Target, a DUF4760 domain-containing protein from Ornithinimicrobium (possibly a single domain of it): MVLGMLLTMEWIDGVLTFVNLGLAGLVGYVASGRRARQSEARAARSAAVTELRVALRALRDVARRWGRSPGVLDEDVRAAVTEWDQVLELHRHRLPHEMSAALRSVRSAAGEVFGISVLAYVLPQFEEAPLVERDETWQDLLVEYVGYVLAHLGRWGDGDHRAGSDVLDFDRWRQRRSAACGEAS

Starting binder, a nanobody: QVQLVESGGGVVQPGRSLRLSCAASGSISSFDHSGWYRQAPGKQRELVASIFTRSGRKNYADSVKGRFTISRDNSKNTMYLQMNSLKPEDTAVYYCYALGMGDSDSSGDEAYLYWGQGTQVTVSS

Predicted starting complex, target first:
Amino acid sequence: MVLGMLLTMEWIDGVLTFVNLGLAGLVGYVASGRRARQSEARAARSAAVTELRVALRALRDVARRWGRSPGVLDEDVRAAVTEWDQVLELHRHRLPHEMSAALRSVRSAAGEVFGISVLAYVLPQFEEAPLVERDETWQDLLVEYVGYVLAHLGRWGDGDHRAGSDVLDFDRWRQRRSAACGEAS
Amino acid sequence: QVQLVESGGGVVQPGRSLRLSCAASGSISSFDHSGWYRQAPGKQRELVASIFTRSGRKNYADSVKGRFTISRDNSKNTMYLQMNSLKPEDTAVYYCYALGMGDSDSSGDEAYLYWGQGTQVTVSS
């Protein structure tokens, strides 16, 4: 009787332990799966920020050197804008609305500074149009704006959520900049 | 959805002037970029002049710089090309165009490119 009770209790304890370990394993599996997905999302966002910043720094370098010494070729300008367009389209779905709008406005500003042919990724009809006559003021505005966006993108990538929502597009940034500098017209 | 209508073309003697107009059925101020292309018989289309809505910056082909002036009148929803000191090599069909870059809440930017029907300019003795 005692041996039979011990065998029965040990079997019952074994079944209950197995069931509890199975339930704990399932809960741990679900929780670890959720944490793994969160970790993967953060890594993908960090990689997106890195790729966007690399392309923006390359664009800023080309913009700064265009028509200057040491200079760049017109094709280097077109290539930098095309690469920017491609990297932006790859990652824009990971960005807050205001950040996505600001990054898109870099493309529009580049079209205005360099000419419509730099937008050949979306406007192949204009790919043969020459670059426009250089305007140093607009060139320098683009260079400065890309630096502004780079700073916000870096801060947002580091966890500053306000950097993703308070970033201005090129037009609003330019208006604010003009007001702060006391520039009329 | 947007229509562009050119006018003001014609036949003129060298050294004379013409003013082309491009009237838009929608707000021309809603476009990022607009301008004039021309195509002479047997030649490729050439960008003549352009204007950016945001900055008001104007750009010209070297062949017309100093002779042609692009302008906009937003109250009339019309873009103009003032062509002075016309030369026989300016003979072409002139097309206006307007480009909008979509910044709406919709996913992705779309470039919207509209063309006019063209107006003939002929410069001959």

The site spans helices and loops of the target. Its hydrophobic I116, L123 and F126 meet the nanobody's CDR1, CDR3 and framework, while its acidic E112 and D171, with W138 nearby, face CDR2. Numbering runs sequentially along each chain, without an antibody scheme.

However plausible they seem, all structures and binding effects here are computed, not measured. Each mutant is built on, and compared with, the incumbent, the best design so far.

## Mutant 1

Following L113V in CDR3, how does the binder compare with the starting design?

Result: It is predicted to bind better and becomes the incumbent. Leucine touches the target's Q125 and F126; valine keeps only F126. Meanwhile, the binder's L99 reaches the target's F126, and its A111 reaches V122. The shorter side chain may let its neighbors settle against this hydrophobic patch.

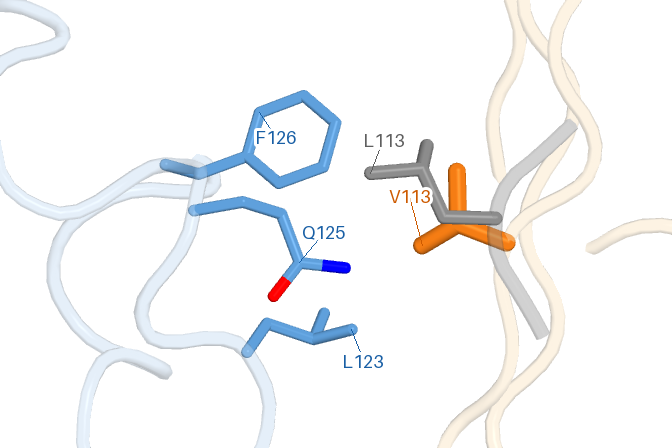
L113V beside the target's L123, Q125 and F126, with the old side chain gray, the new one orange and target residues blue. Dashes in these pictures mark polar contacts in a single prediction; only those that persist from model to model count as bonds in the text.

## Mutant 2

What is the expected outcome of H33F in CDR1 with G100N and M101L in CDR3?

Result: Binding is likely improved, and all three carry forward. H33 meets only the target's I116, whereas the more hydrophobic F33 also covers G111, E112 and L119. L101 keeps the target's L119 and trades R107 for S108. Position 100 has no lasting contact either way. The broader coverage by F33 may help, but the substitutions are not tested separately.

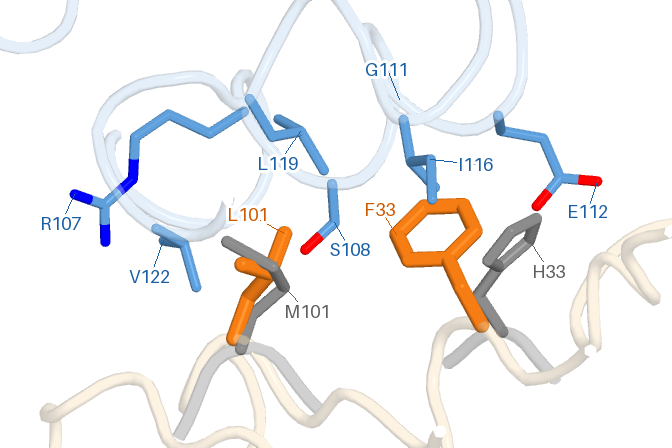
H33F and M101L near the target's R107, S108, G111, E112, I116 and L119.

## Mutant 3

Does Y97D in CDR3 make this a weaker binder?

Result: Yes, it is predicted to be weaker. Tyrosine rests against the target's I116, but aspartate only grazes F126, and the binder repositions. A short, charged side chain probably suits this nonpolar surface poorly.

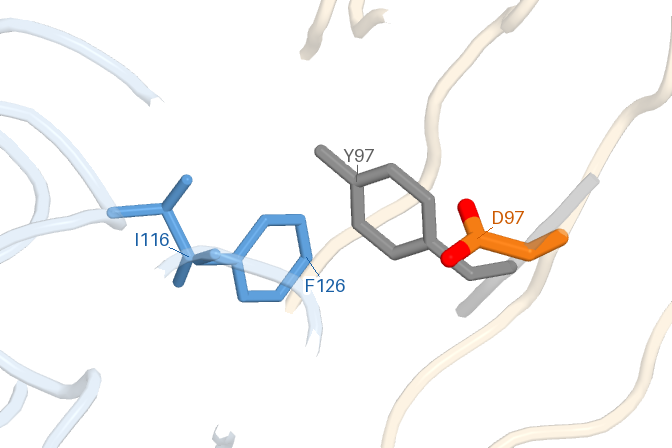
Y97D with the target's I116 and F126.

## Mutant 4

With R57T in CDR2, how does the binder compare with the incumbent?

Result: It binds far worse in the model. Arginine hydrogen-bonds to the target's backbone at E112 and E133 and forms a salt bridge with D135. Threonine holds no stable contact, and the binder moves. It presumably lacks the reach and charge for this acidic region.

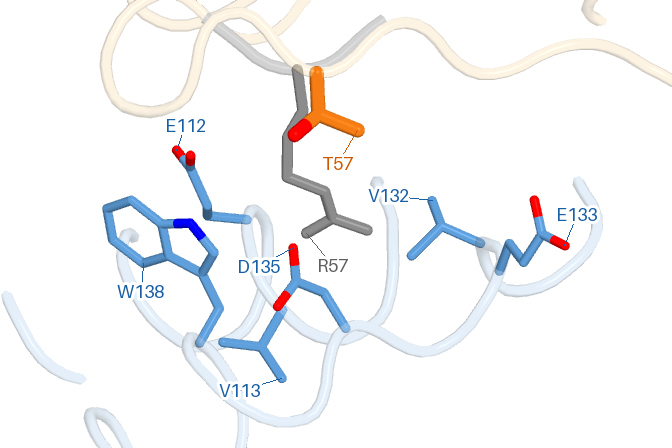
R57T near the target's E112, E133, D135 and W138.

## Mutant 5

What should be expected of F33P in CDR1?

Result: Binding is likely to be severely impaired. Proline retains the target's I116 and L119 but loses G111 and E112, and the binder's D32 now lies near the like-charged E112. Reduced coverage and proline's constrained backbone may both contribute.

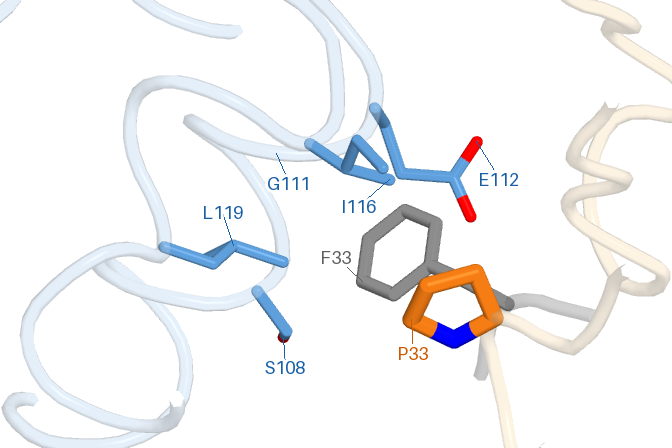
F33P near the target's G111, E112, I116 and L119.

## Mutant 6

Does F33L, at the same position, weaken the binder?

Result: Yes, weaker binding is predicted. Of phenylalanine's partners on the target, leucine keeps only I116, and the binder sits differently. Hydrophobicity alone seems insufficient without the broad, flat ring.

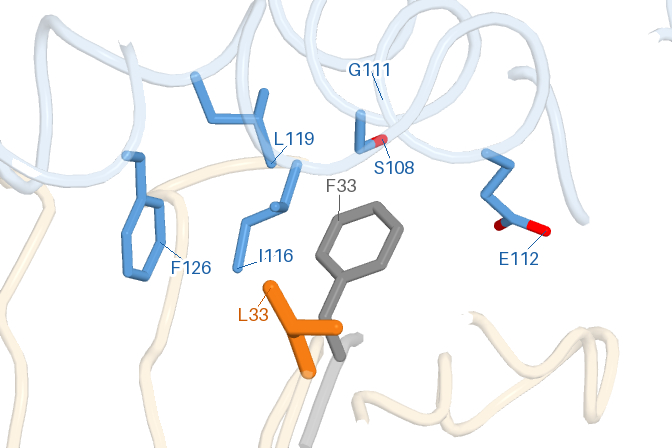
F33L near the target's G111, E112, I116, L119 and F126.

## Mutant 7

How does a mutant combining F33W (CDR1), S55G (CDR2) and Y97P (CDR3) compare?

Result: It is predicted to bind far worse. The binder is displaced, and W33 exchanges phenylalanine's contacts for the target's S117. G55 keeps a backbone hydrogen bond to the target's E112 but loses serine's side-chain bond and its contact with W138. P97 leaves the target's I116 and only brushes L119. No single substitution can be assigned the blame.

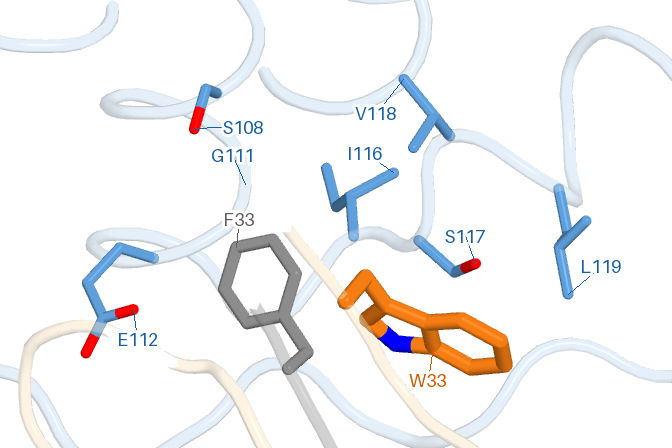
F33W near the target's G111, E112, I116, S117 and L119.

## Mutant 8

What is the expected effect of R54Y in CDR2?

Result: Binding is likely impaired. Arginine lies against the target's E112, W138 and F170 and forms a salt bridge with D171, despite the positive R174 nearby. Tyrosine merely touches D171, and the binder's S55 and R57 lose backbone-mediated hydrogen bonds. Arginine's charge and flexible length apparently outweigh any repulsion.

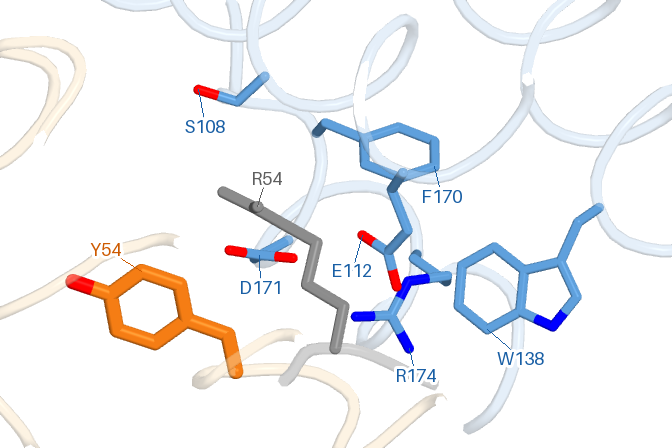
R54Y among the target's E112, W138, F170, D171 and R174.

## Mutant 9

Is the binder weaker after D103G in CDR3?

Result: No, it is predicted to be about equivalent, and the incumbent stays. Aspartate touches the target's R104 and S105 and hydrogen-bonds to S108; glycine gives all this up. These polar contacts may be worth little more than contact with water, or a new contact between the binder's L99 and the target's L123 may compensate.

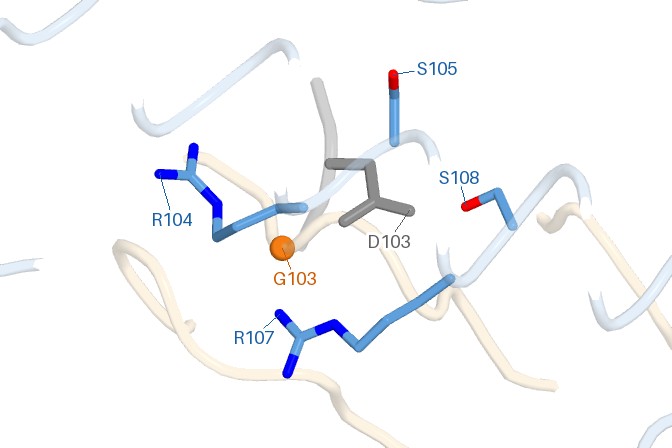
D103G beside the target's R104, S105, R107 and S108.

## Mutant 10

After D105S in CDR3, how does the binder compare?

Result: It is predicted to bind better and becomes the incumbent. Aspartate hardly reaches the target's H97. Serine makes backbone-mediated hydrogen bonds with H97 and D169, and hydrogen-bonds to R172. The binder's D103 also gains a salt bridge with the target's R107. Removing a negative charge may let the loop approach the acidic D169.

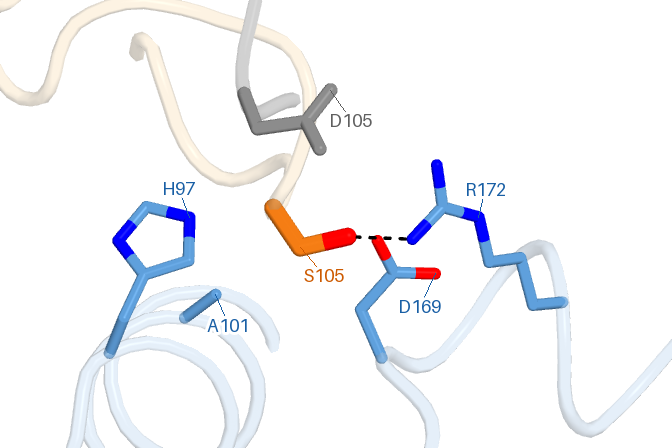
D105S with the target's H97, A101, D169 and R172.

## Mutant 11

What outcome is expected from R54S in CDR2?

Result: Binding is likely impaired. Serine hydrogen-bonds to the target's D171, but arginine's salt bridge and its contacts with E112, W138 and F170 disappear. A small, neutral hydrogen-bond donor seems an incomplete replacement.

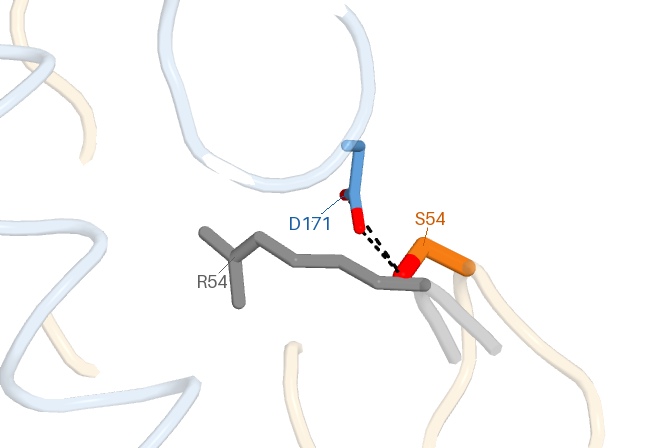
R54S beside the target's D171, with the old binder laid onto the new pose.

## Mutant 12

Do D32E (CDR1), R57Y (CDR2) and L101Y (CDR3) together weaken the binder?

Result: Yes, it is predicted to be much weaker. E32 hydrogen-bonds to the target's S108, which D32 only skims. Y57 touches the target's V132 and hydrogen-bonds to D135, but loses arginine's salt bridge and bonds to the backbone. Y101 trades the target's S108 and L119 for R107 and V118. Losing R57 is a plausible cause, given R57T, though it is not isolated here.

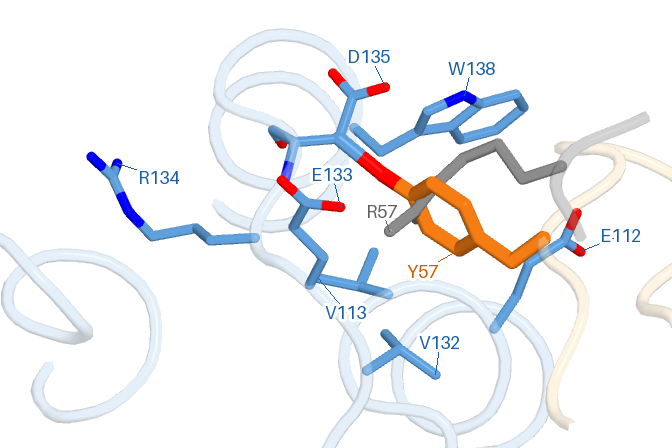
R57Y near the target's E112, V132, E133 and D135.

## Mutant 13

With S55W in CDR2, how does the binder fare against the incumbent?

Result: It binds far worse in the model. Serine hydrogen-bonds to the target's E112 through both backbone and side chain, and touches W138. Tryptophan loses these interactions, instead lying against E112, D171 and R174 and hydrogen-bonding to D171. The binder's F52 also leaves the target's G115 and V132, suggesting that the bulky ring unseats CDR2.

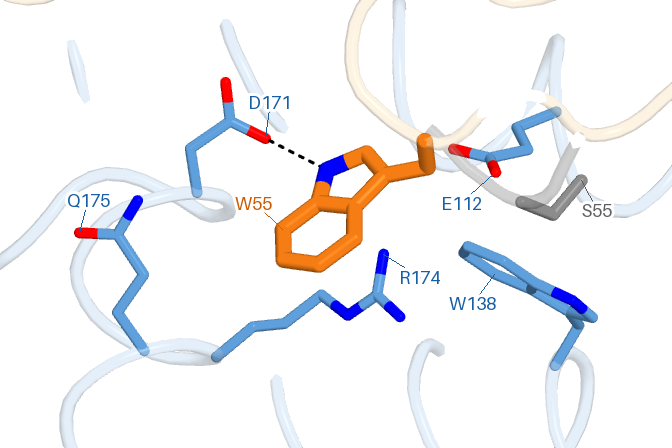
S55W among the target's E112, W138, D171 and R174.

## Mutant 14

What is expected when F52L and S55G in CDR2 join L101F in CDR3?

Result: Binding is likely to be greatly impaired. L52 keeps the target's E112 but loses G115 and V132, and G55 forfeits serine's hydrogen bonds to E112. F101 retains the target's S108 and L119 and adds a backbone hydrogen bond with R107. The CDR2 losses look the likelier cause, but the effects cannot be separated.

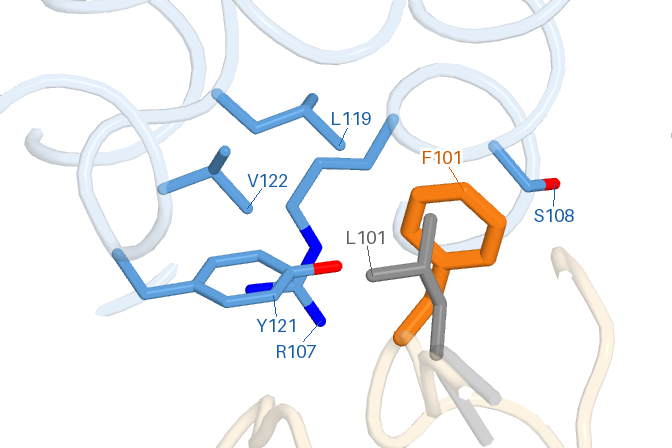
L101F near the target's R107, S108 and L119.

## Mutant 15

Does R54N in CDR2 make a weaker binder?

Result: Yes, a far weaker one is predicted. Asparagine touches and hydrogen-bonds to the target's D171 but, like serine and tyrosine, lacks arginine's salt bridge and wider contacts. The contacts do not explain why it fares worse than serine.

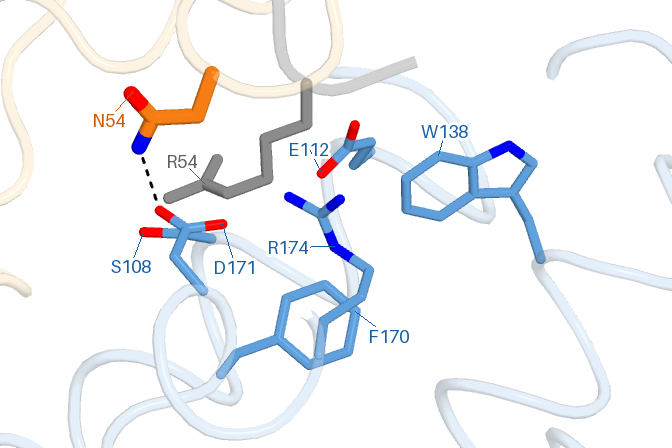
R54N among the target's E112, W138, F170, D171 and R174.

## What the target wants

Mutant 10 is the best design overall. It carries H33F, G100N, M101L, D105S and L113V, and is predicted to bind far better than the starting nanobody, with a confidently modelled interface.

Final sequence: QVQLVESGGGVVQPGRSLRLSCAASGSISSFDFSGWYRQAPGKQRELVASIFTRSGRKNYADSVKGRFTISRDNSKNTMYLQMNSLKPEDTAVYYCYALNLGDSSSSGDEAYVYWGQGTQVTVSS

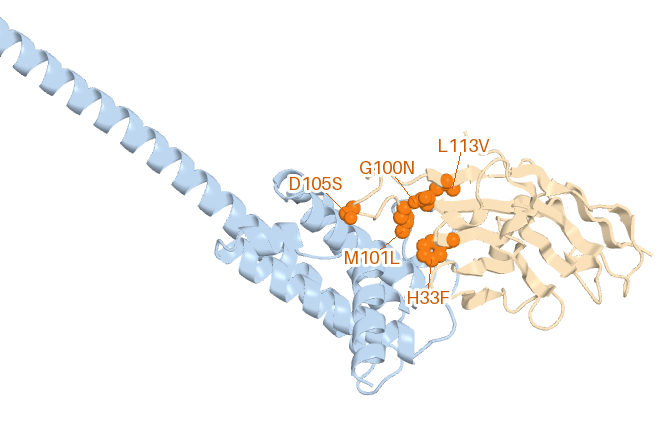
The whole final complex, with the target pale blue, the binder pale orange and side chains that differ from the start as orange spheres.

Against the target's acidic region, the predictions favor long, positive arginines at binder positions 54 and 57, paired with the target's D171 and D135 respectively. Between them, they favor a small serine at 55 that hydrogen-bonds to the target's E112. Binder F52 lies alongside, though it is never changed alone.

Over the target's I116 and L119, they favor phenylalanine at binder position 33, with tyrosine at 97 also covering I116. A compact valine is preferred to leucine at binder position 113, near the target's L123 and F126, and neutral serine to aspartate at 105, near the target's D169 and R172. Binder position 103 tolerates glycine, although this is tested only before D105S.

The predictions argue against neutral replacements for either arginine, tryptophan at 55, proline or leucine at 33, and aspartate at 97.